Substitutions in a nanobody designed against RaiA

The target is the ribosome-associated translation inhibitor RaiA from Vibrio.

Target sequence: MIKINSNSLEVTDAIRAHADKVIGKISEHFHMDSANISYSAEGSQFKAVIEFRSGKLQATGTATDHDLYKALTDSANKVERQLKDQKEKSL

Starting nanobody, numbered sequentially rather than by an antibody scheme: DVQLVESGGGLVQPGGSLRLSCAASGRTNGITAMGWFRQAPGKEREFIGAIGLFTGSTYYAVSEKGRFTISRDNSKNTLYLQMNSLRPEDTAVYYCAAMRYSDDPSSPEAYPYWGQGTLVTVSS

The predicted pose of the binder on its target:
């Protein structure tokens, strides 16, 4: 289940499509049990936070960028990196 | 690889309804969207609509608003197209398609995986 939230910005179809893209990439290697995506405007930039759960693995990625889509992508990349690190420790 | 199999096509009278199904199988992890297209004889393949597989968001071609509904079975990799108020102009081969990374869901070039199609004939 994916939740997308923003208290200051509209959740547009373009943002939803981008969410599918970045979550889909993570899901190639880690089954998604749940994901929570939030973002907000902070001055001239956008902050994005992605929480992702795969079984016992859980990761949170946070990124800021003047391009919202890049902030979302960077957040997802951090999630994937954390999940890979956790998987390696559990082996 | 991903395999897509459409079903539910057939002959229907004008004003009727039909529900198409698309079963996805194989390596389905990372599929981000699935879509419906159609192609009438002598015409280009036309986008009908798509659904994001993680968000559940639906996207429809402007020309198809109100008559067609896309949905999916969350417990399975099955995509549906409910078609209502069918007209002879809806006669076409209907295709299911899937993509791994979201691009423009209305562009057939964004979809590497396609089914074989199912024929829908609307005839008085």
């Amino acid at each position: 289940m994916i939740k997308i939230n923003s208290n200051s910005l509209e959740v547009t179809d373009a943002i939803r499509a981008h969410a599918d893209k970045v979550i889909g990439k993570i899901s190639e290697h880690f089954h998604m049990d749940s994901a929570n995506i939030s973002y907000s405007a902070e001055g001239s930039q956008f902050k994005a936070v992605i929480e992702f759960r795969s079984g016992k693995l859980q990761a949170t990625g946070t990124a800021t960028d003047h391009d919202l889509y890049k902030a979302l992508t960077d957040s997802a990349n951090k999630v994937e990196r954390q999940l890979k690190d956790q998987k390696e420790k559990s082996l | 690889d991903v395999q897509l199999v459409e079903s539910g096509g057939g002959l229907v009278q004008p004003g009727g309804s039909l529900r198409l199904s698309c079963a996805a199988s194989g390596r389905t992890n990372g599929i981000t969207a699935m879509g419906w297209f159609r192609q009438a004889p002598g015409k280009e393949r036309e986008f009908i609509g798509a659904i994001g597989l993680f968000t559940g968001s639906t996207y429809y071609a402007v020309s198809e608003k109100g008559r067609f509904t896309i949905s999916r079975d969350n417990s399975k990799n099955t995509l549906y197209l409910q078609m209502n108020s069918l007209r002879p102009e809806d006669t076409a081969v209907y295709y299911c398609a899937a993509m791994r990374y979201s691009d423009d869901p209305s562009s057939p070039e964004a979809y590497p995986y396609w089914g074989q199609g199912t024929l829908v004939t609307v005839s008085s």

Every structure and effect on binding here is a prediction model's presumably sensible estimate, and none has been measured.

The first mutant changes the binder's phenylalanine 54 to tyrosine, in CDR2, and predicted affinity rises. Phe54 lies against the target's Ile2, Asp20, Ile23, Gly24, Ser27 and Met32, with a backbone hydrogen bond to Asp20. Tyrosine keeps that bond and most of this largely nonpolar patch, but gives up the packing against Ile2 and Asp20. No new contact explains the gain. This mutant becomes the incumbent, the design on which further substitutions are made and judged.

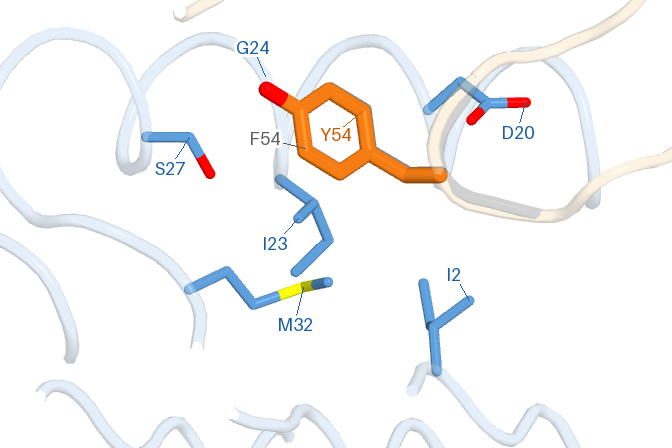
Phenylalanine 54 (gray) to tyrosine (orange), with the target's Ile2, Asp20, Ile23, Gly24, Ser27 and Met32 in blue. Only one of the repeated predictions is pictured each time, with dashes for its possible hydrogen bonds; the text counts only contacts that most of the models share.

Changing tyrosine 59 to asparagine, also in CDR2, makes predicted affinity fall. Tyr59 rests against the target's Asp13, whereas the mutant cannot be placed reliably on the target. The shorter amide may be unable to reach the surface that the ring covers. Tyr59 stays.

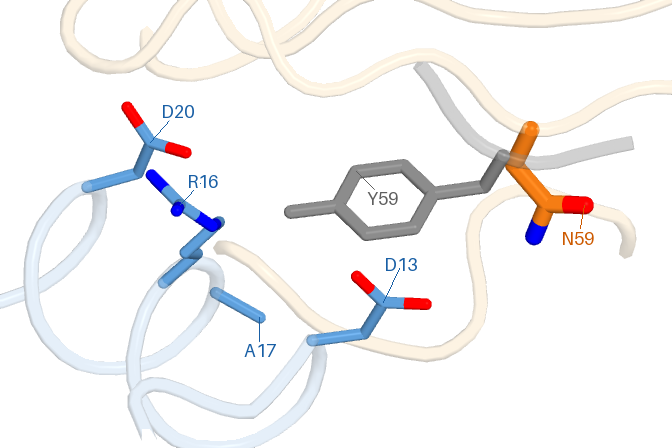
Tyrosine 59 to asparagine, beside the target's Asp13, Arg16, Ala17 and Asp20.

With threonine 32 to serine, in CDR1, predicted affinity rises sharply. Both residues sit against the target's Asp20, and serine simply lacks a methyl group. The new contacts appear elsewhere: the binder's Tyr59 hydrogen-bonds to the backbone of target Ala17, and the binder's Asp103 settles against Ala17 and His18. Removing the methyl perhaps lets the loops seat more closely along this helix. Ser32 joins the incumbent.

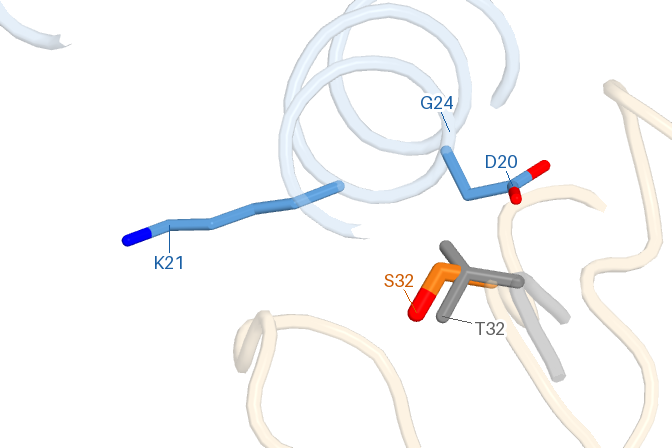
Threonine 32 to serine, near the target's Asp20, Lys21 and Gly24.

The substitution of asparagine 29 to serine, in CDR1, brings a large fall in predicted affinity. Asn29 hydrogen-bonds to the backbone of the target's Glu28, while serine only grazes Ser27 and Glu28, probably being too short to make the bond. Elsewhere, the binder's Thr55 and Tyr59 gain contact with target Arg16 and Ala17 respectively, and its Asp103 trades packing against Ala17 and Lys21 for a salt bridge to Lys21. These shifts evidently do not compensate, and Asn29 is kept.

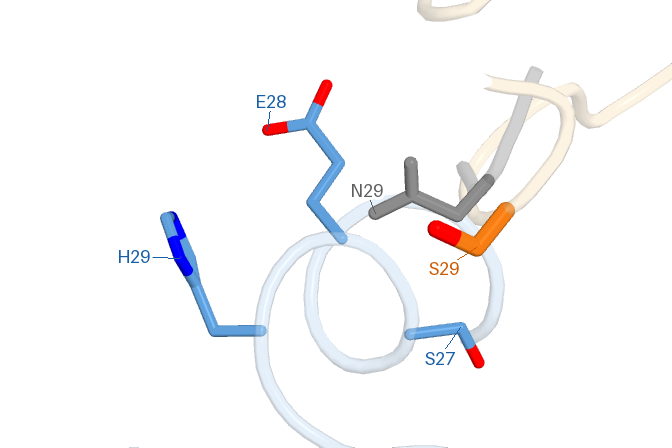
Asparagine 29 to serine, with the target's Ser27, Glu28 and His29.

Predicted affinity falls on changing aspartate 103 to glutamate, in CDR3. Either acid lies against the target's Ala17, His18 and Lys21 and hydrogen-bonds to His18, so the contacts do not account for the difference. One possibility is that the longer, more flexible side chain costs more to hold in place while earning nothing extra. The incumbent stands.

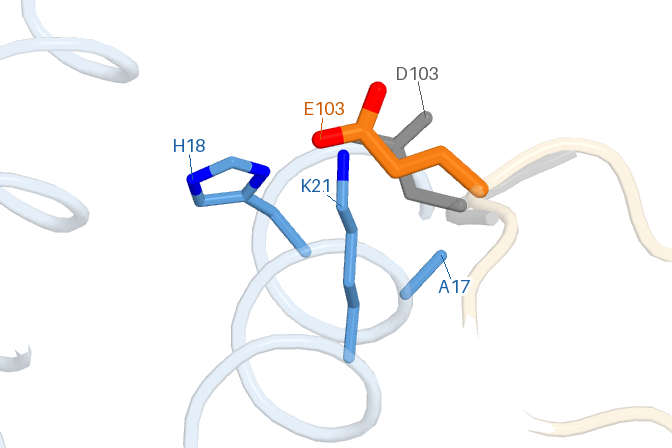
Aspartate 103 to glutamate, alongside the target's Ala17, His18 and Lys21.

Next door in CDR3, serine 102 to tryptophan makes predicted affinity fall steeply. In the incumbent, Ser102 only brushes the target's Lys21, whereas tryptophan presses against both Asp20 and Lys21. The binder's Tyr54 and Tyr59 gain packing against Asp20 and Ala17 respectively, but its Ser32 leaves Asp20, Tyr59 leaves Asp13, and Arg100 loses a salt bridge to Glu28. The bulky indole seems to win local contact by disturbing the fit of all three loops. Ser102 remains.

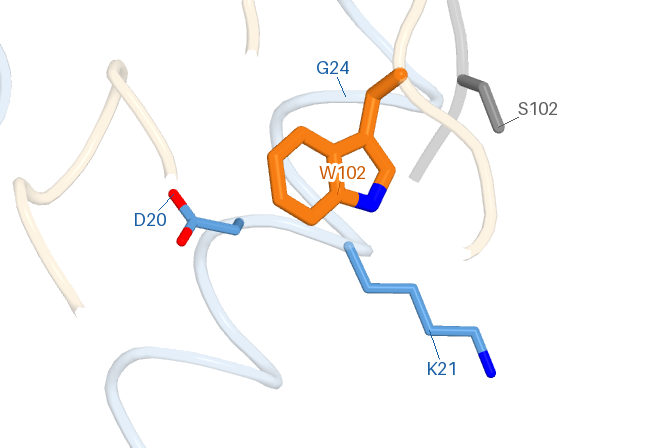
Serine 102 to tryptophan, with the old binder laid onto the new pose, near the target's Asp20, Lys21 and Gly24.

A double mutant combines asparagine 29 to alanine with tyrosine 54 to phenylalanine, and predicted affinity falls a long way. Alanine loses the hydrogen bond to the backbone of target Glu28 and only skims Ser27 and Glu28. Phe54 keeps the tyrosine's contacts and adds packing against Asp20. Meanwhile the binder's Asp103 gains a salt bridge to target Lys21 but no longer lies against Ala17 and His18. This mutant alone cannot divide the blame between its substitutions, and neither is kept.

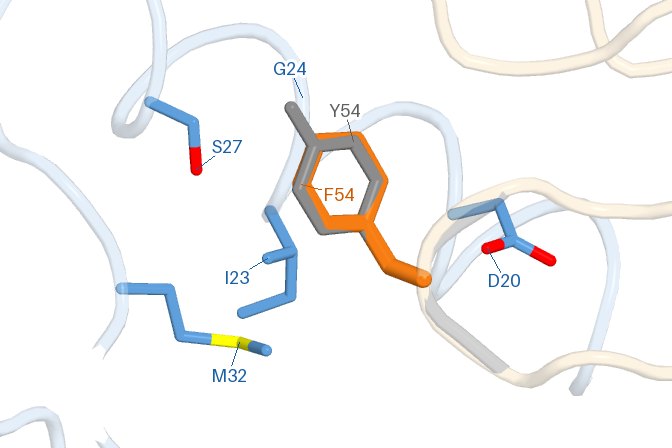
Tyrosine 54 to phenylalanine in the double mutant, among the target's Asp20, Ile23, Gly24, Ser27 and Met32.

Pairing tyrosine 54 to serine with tyrosine 101 to histidine makes predicted affinity fall heavily. In the incumbent, Tyr54 covers the target's Ile23, Gly24, Ser27 and Met32, while Tyr101, in CDR3, lies along Lys25 and Glu28 and hydrogen-bonds to the latter. The mutant has no dependable modelled position. Shrinking both side chains plausibly removes too much packing surface, though their effects cannot be separated. The incumbent is unchanged.

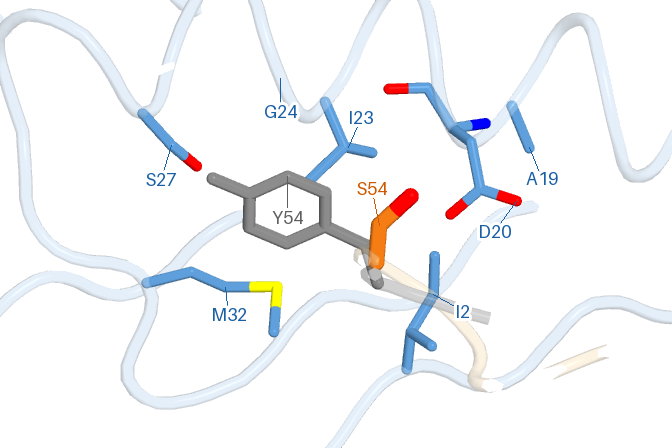
Tyrosine 54 to serine, with the mutant laid onto the earlier pose, near target residues including Ile23, Gly24, Ser27 and Met32.

For glycine 30 to alanine, in CDR1, the result is a large fall in predicted affinity. Gly30 makes only glancing contact with the target's Gly24, Ser27 and Glu28, yet with alanine the binder's placement becomes uncertain. There may be no room for a methyl group, or the loop may need a backbone conformation that only glycine adopts easily. Gly30 is retained.

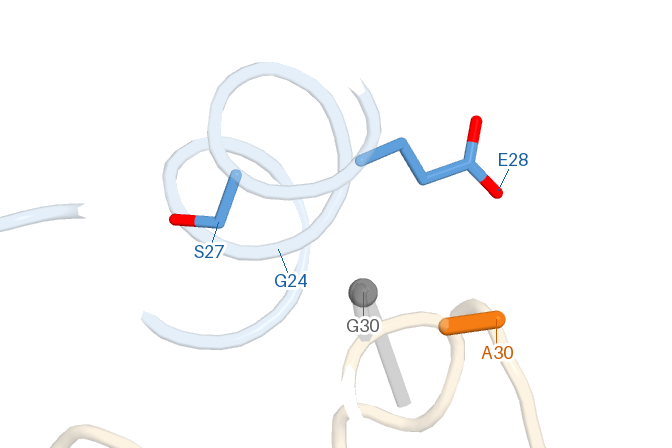
Glycine 30 to alanine, next to the target's Gly24, Ser27 and Glu28.

Changing arginine 100 to tyrosine, in CDR3, causes predicted affinity to fall sharply. Arg100 forms a salt bridge with the target's Glu28, while tyrosine finds no lasting contact with the target. The likely cause is the lost charge pair, since a neutral, rigid ring cannot stand in for a long, positively charged side chain. The incumbent keeps its arginine.

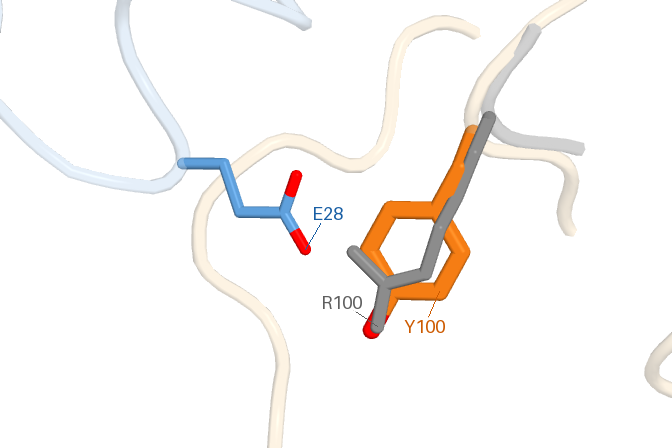
Arginine 100 to tyrosine, with the target's Glu28.

When tyrosine 54 to phenylalanine is made alone, predicted affinity falls greatly. Phenylalanine preserves the tyrosine's contacts and adds packing against the target's Ile2 and Asp20. The binder's Thr55 and Tyr59 pick up target Arg16 and Ala17 respectively, and its Asp103 leaves Ala17 and forms a salt bridge with Lys21. These contacts do not explain the loss, but its direction agrees with the first mutant: the hydroxyl is favored here, and touching more residues need not help. Tyr54 stays.

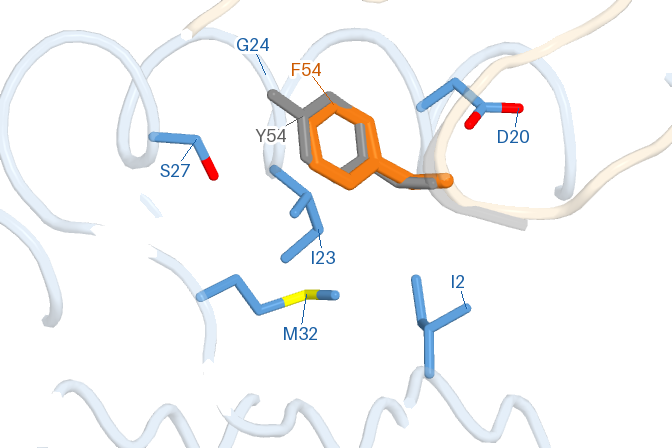
Tyrosine 54 to phenylalanine, surrounded by the target's Ile2, Asp20, Ile23, Gly24, Ser27 and Met32.

The same exchange in CDR3, tyrosine 101 to phenylalanine, makes predicted affinity rise. The ring still lies along the target's Lys25 and Glu28, but its hydrogen bond to Glu28 disappears. Packing therefore appears to be what matters here. The hydroxyl's bond may not repay the cost of shedding water, especially as Glu28 already has a partner in the binder's Arg100. Phe101 is carried forward.

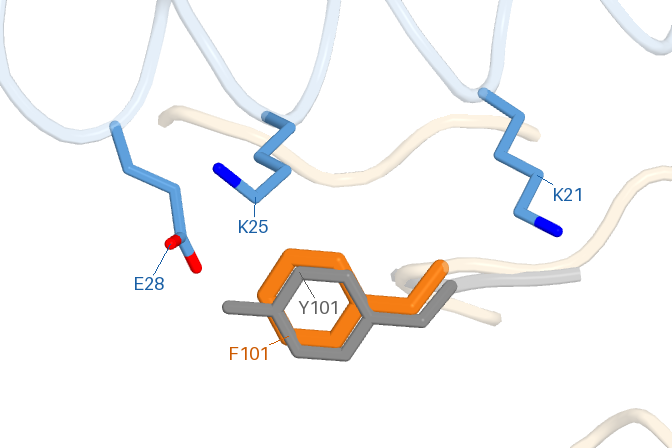
Tyrosine 101 to phenylalanine, beside the target's Lys21, Lys25 and Glu28.

Predicted affinity falls steeply with asparagine 29 to valine. The hydrogen bond to the backbone of target Glu28 gives way to faint contact with Ser27 and Glu28. Valine is close to asparagine in size but has no polar group in its side chain. Together with the serine mutant, this suggests that the position needs both reach and a hydrogen bond donor. Asn29 remains.

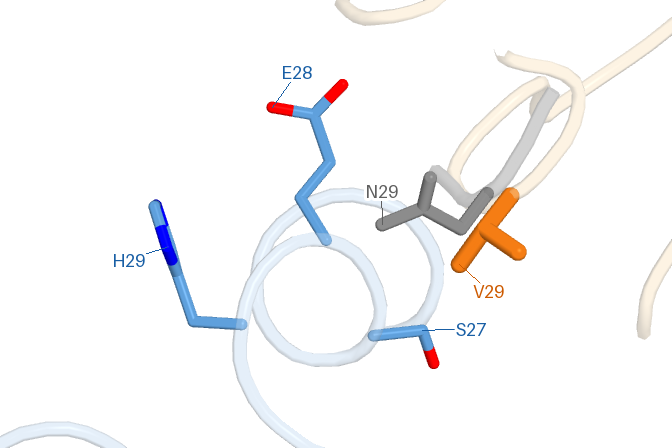
Asparagine 29 to valine, near the target's Ser27, Glu28 and His29.

With tyrosine 54 to isoleucine, predicted affinity falls far below the incumbent's. The tyrosine ring spans the target's Ile23, Gly24, Ser27 and Met32, whereas the mutant yields no trustworthy arrangement of the complex. Hydrophobicity alone seems insufficient: a flat ring can probably lie over the helix at Gly24 in a way that a branched side chain cannot. The substitution is discarded.

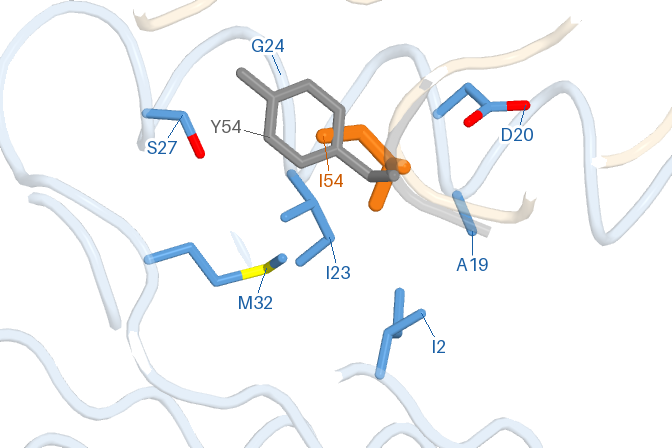
Tyrosine 54 to isoleucine, with target residues including Asp20, Ile23, Gly24, Ser27 and Met32.

Another double mutant joins isoleucine 31 to leucine, in CDR1, with proline 108 to leucine, in CDR3, and predicted affinity rises. Neither position holds a consistent contact with the target before or after, so the interface offers no direct explanation. The pair may alter the shape or internal packing of the loops, and neither substitution can be credited alone. Both enter the incumbent.

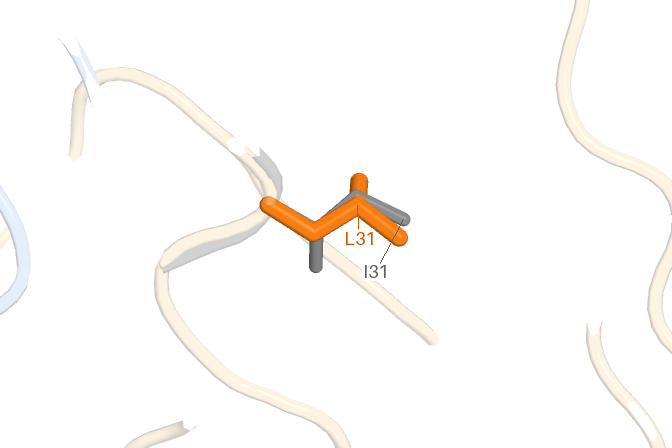
Isoleucine 31 to leucine, with no target residue close enough to be drawn.

Combining glycine 30 to asparagine with serine 32 to arginine, both in CDR1, produces a large fall in predicted affinity. Gly30 lightly meets the target's Gly24, Ser27 and Glu28, and Ser32 sits against Asp20, but where the mutant sits is unresolved. Although arginine might seem a natural partner for Asp20, the earlier single substitutions favored the smaller residue at both positions. Crowding at either is a plausible cause, and the incumbent stands.

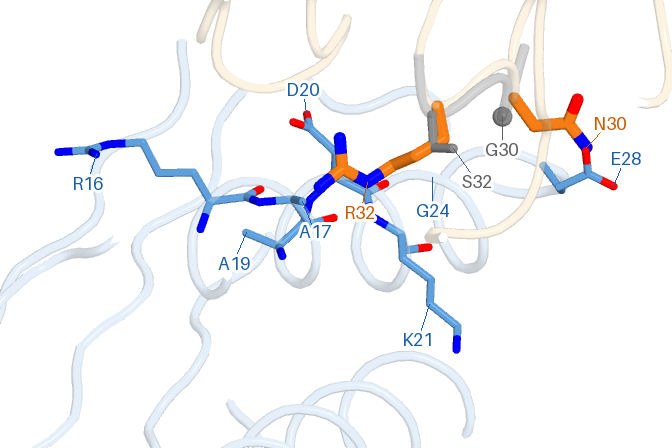
Serine 32 to arginine and glycine 30 to asparagine, with the mutant laid onto the earlier pose, near target residues including Asp20, Lys21, Gly24 and Glu28.

The best design overall carries Leu31, Ser32, Tyr54, Phe101 and Leu108. Its predicted affinity is far above that of the starting nanobody, and its interface is modelled with confidence.

Final sequence: DVQLVESGGGLVQPGGSLRLSCAASGRTNGLSAMGWFRQAPGKEREFIGAIGLYTGSTYYAVSEKGRFTISRDNSKNTLYLQMNSLRPEDTAVYYCAAMRFSDDPSSLEAYPYWGQGTLVTVSS

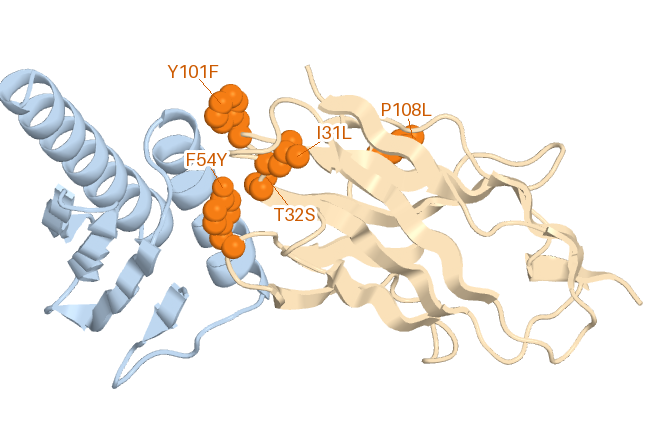
The whole final complex, with the target in pale blue, the binder in pale orange and the side chains that differ from the start as orange spheres.

The predictions favor a binder that fits closely along the target's helical surface from Asp13 to Glu28. In CDR2, they prefer tyrosine at 54, covering target Ile23, Gly24, Ser27 and Met32 while its backbone bonds to Asp20, and tyrosine at 59, against Asp13 and Ala17. The binder's Thr55 also hydrogen-bonds to Asp20 and, with Ser57, rests against Arg16, although neither position was varied.

Around the target's Glu28, the favored binder residues are Asn29 for a hydrogen bond to the backbone, Arg100 for a salt bridge, and Phe101 for aromatic packing that extends to Lys25. At binder position 103, the shorter acid, aspartate, is preferred against target Ala17, His18 and Lys21. Small side chains suit binder positions 30, 32 and 102, and the leucines at 31 and 108 are favored as a pair without steady target contact.

The predictions argue against adding bulk at those small positions, removing the rings at 54 or 59, and giving up the polar links made by Asn29 and Arg100. They also suggest judging each hydroxyl in its own setting, since it is better kept at 54 and better removed at 101.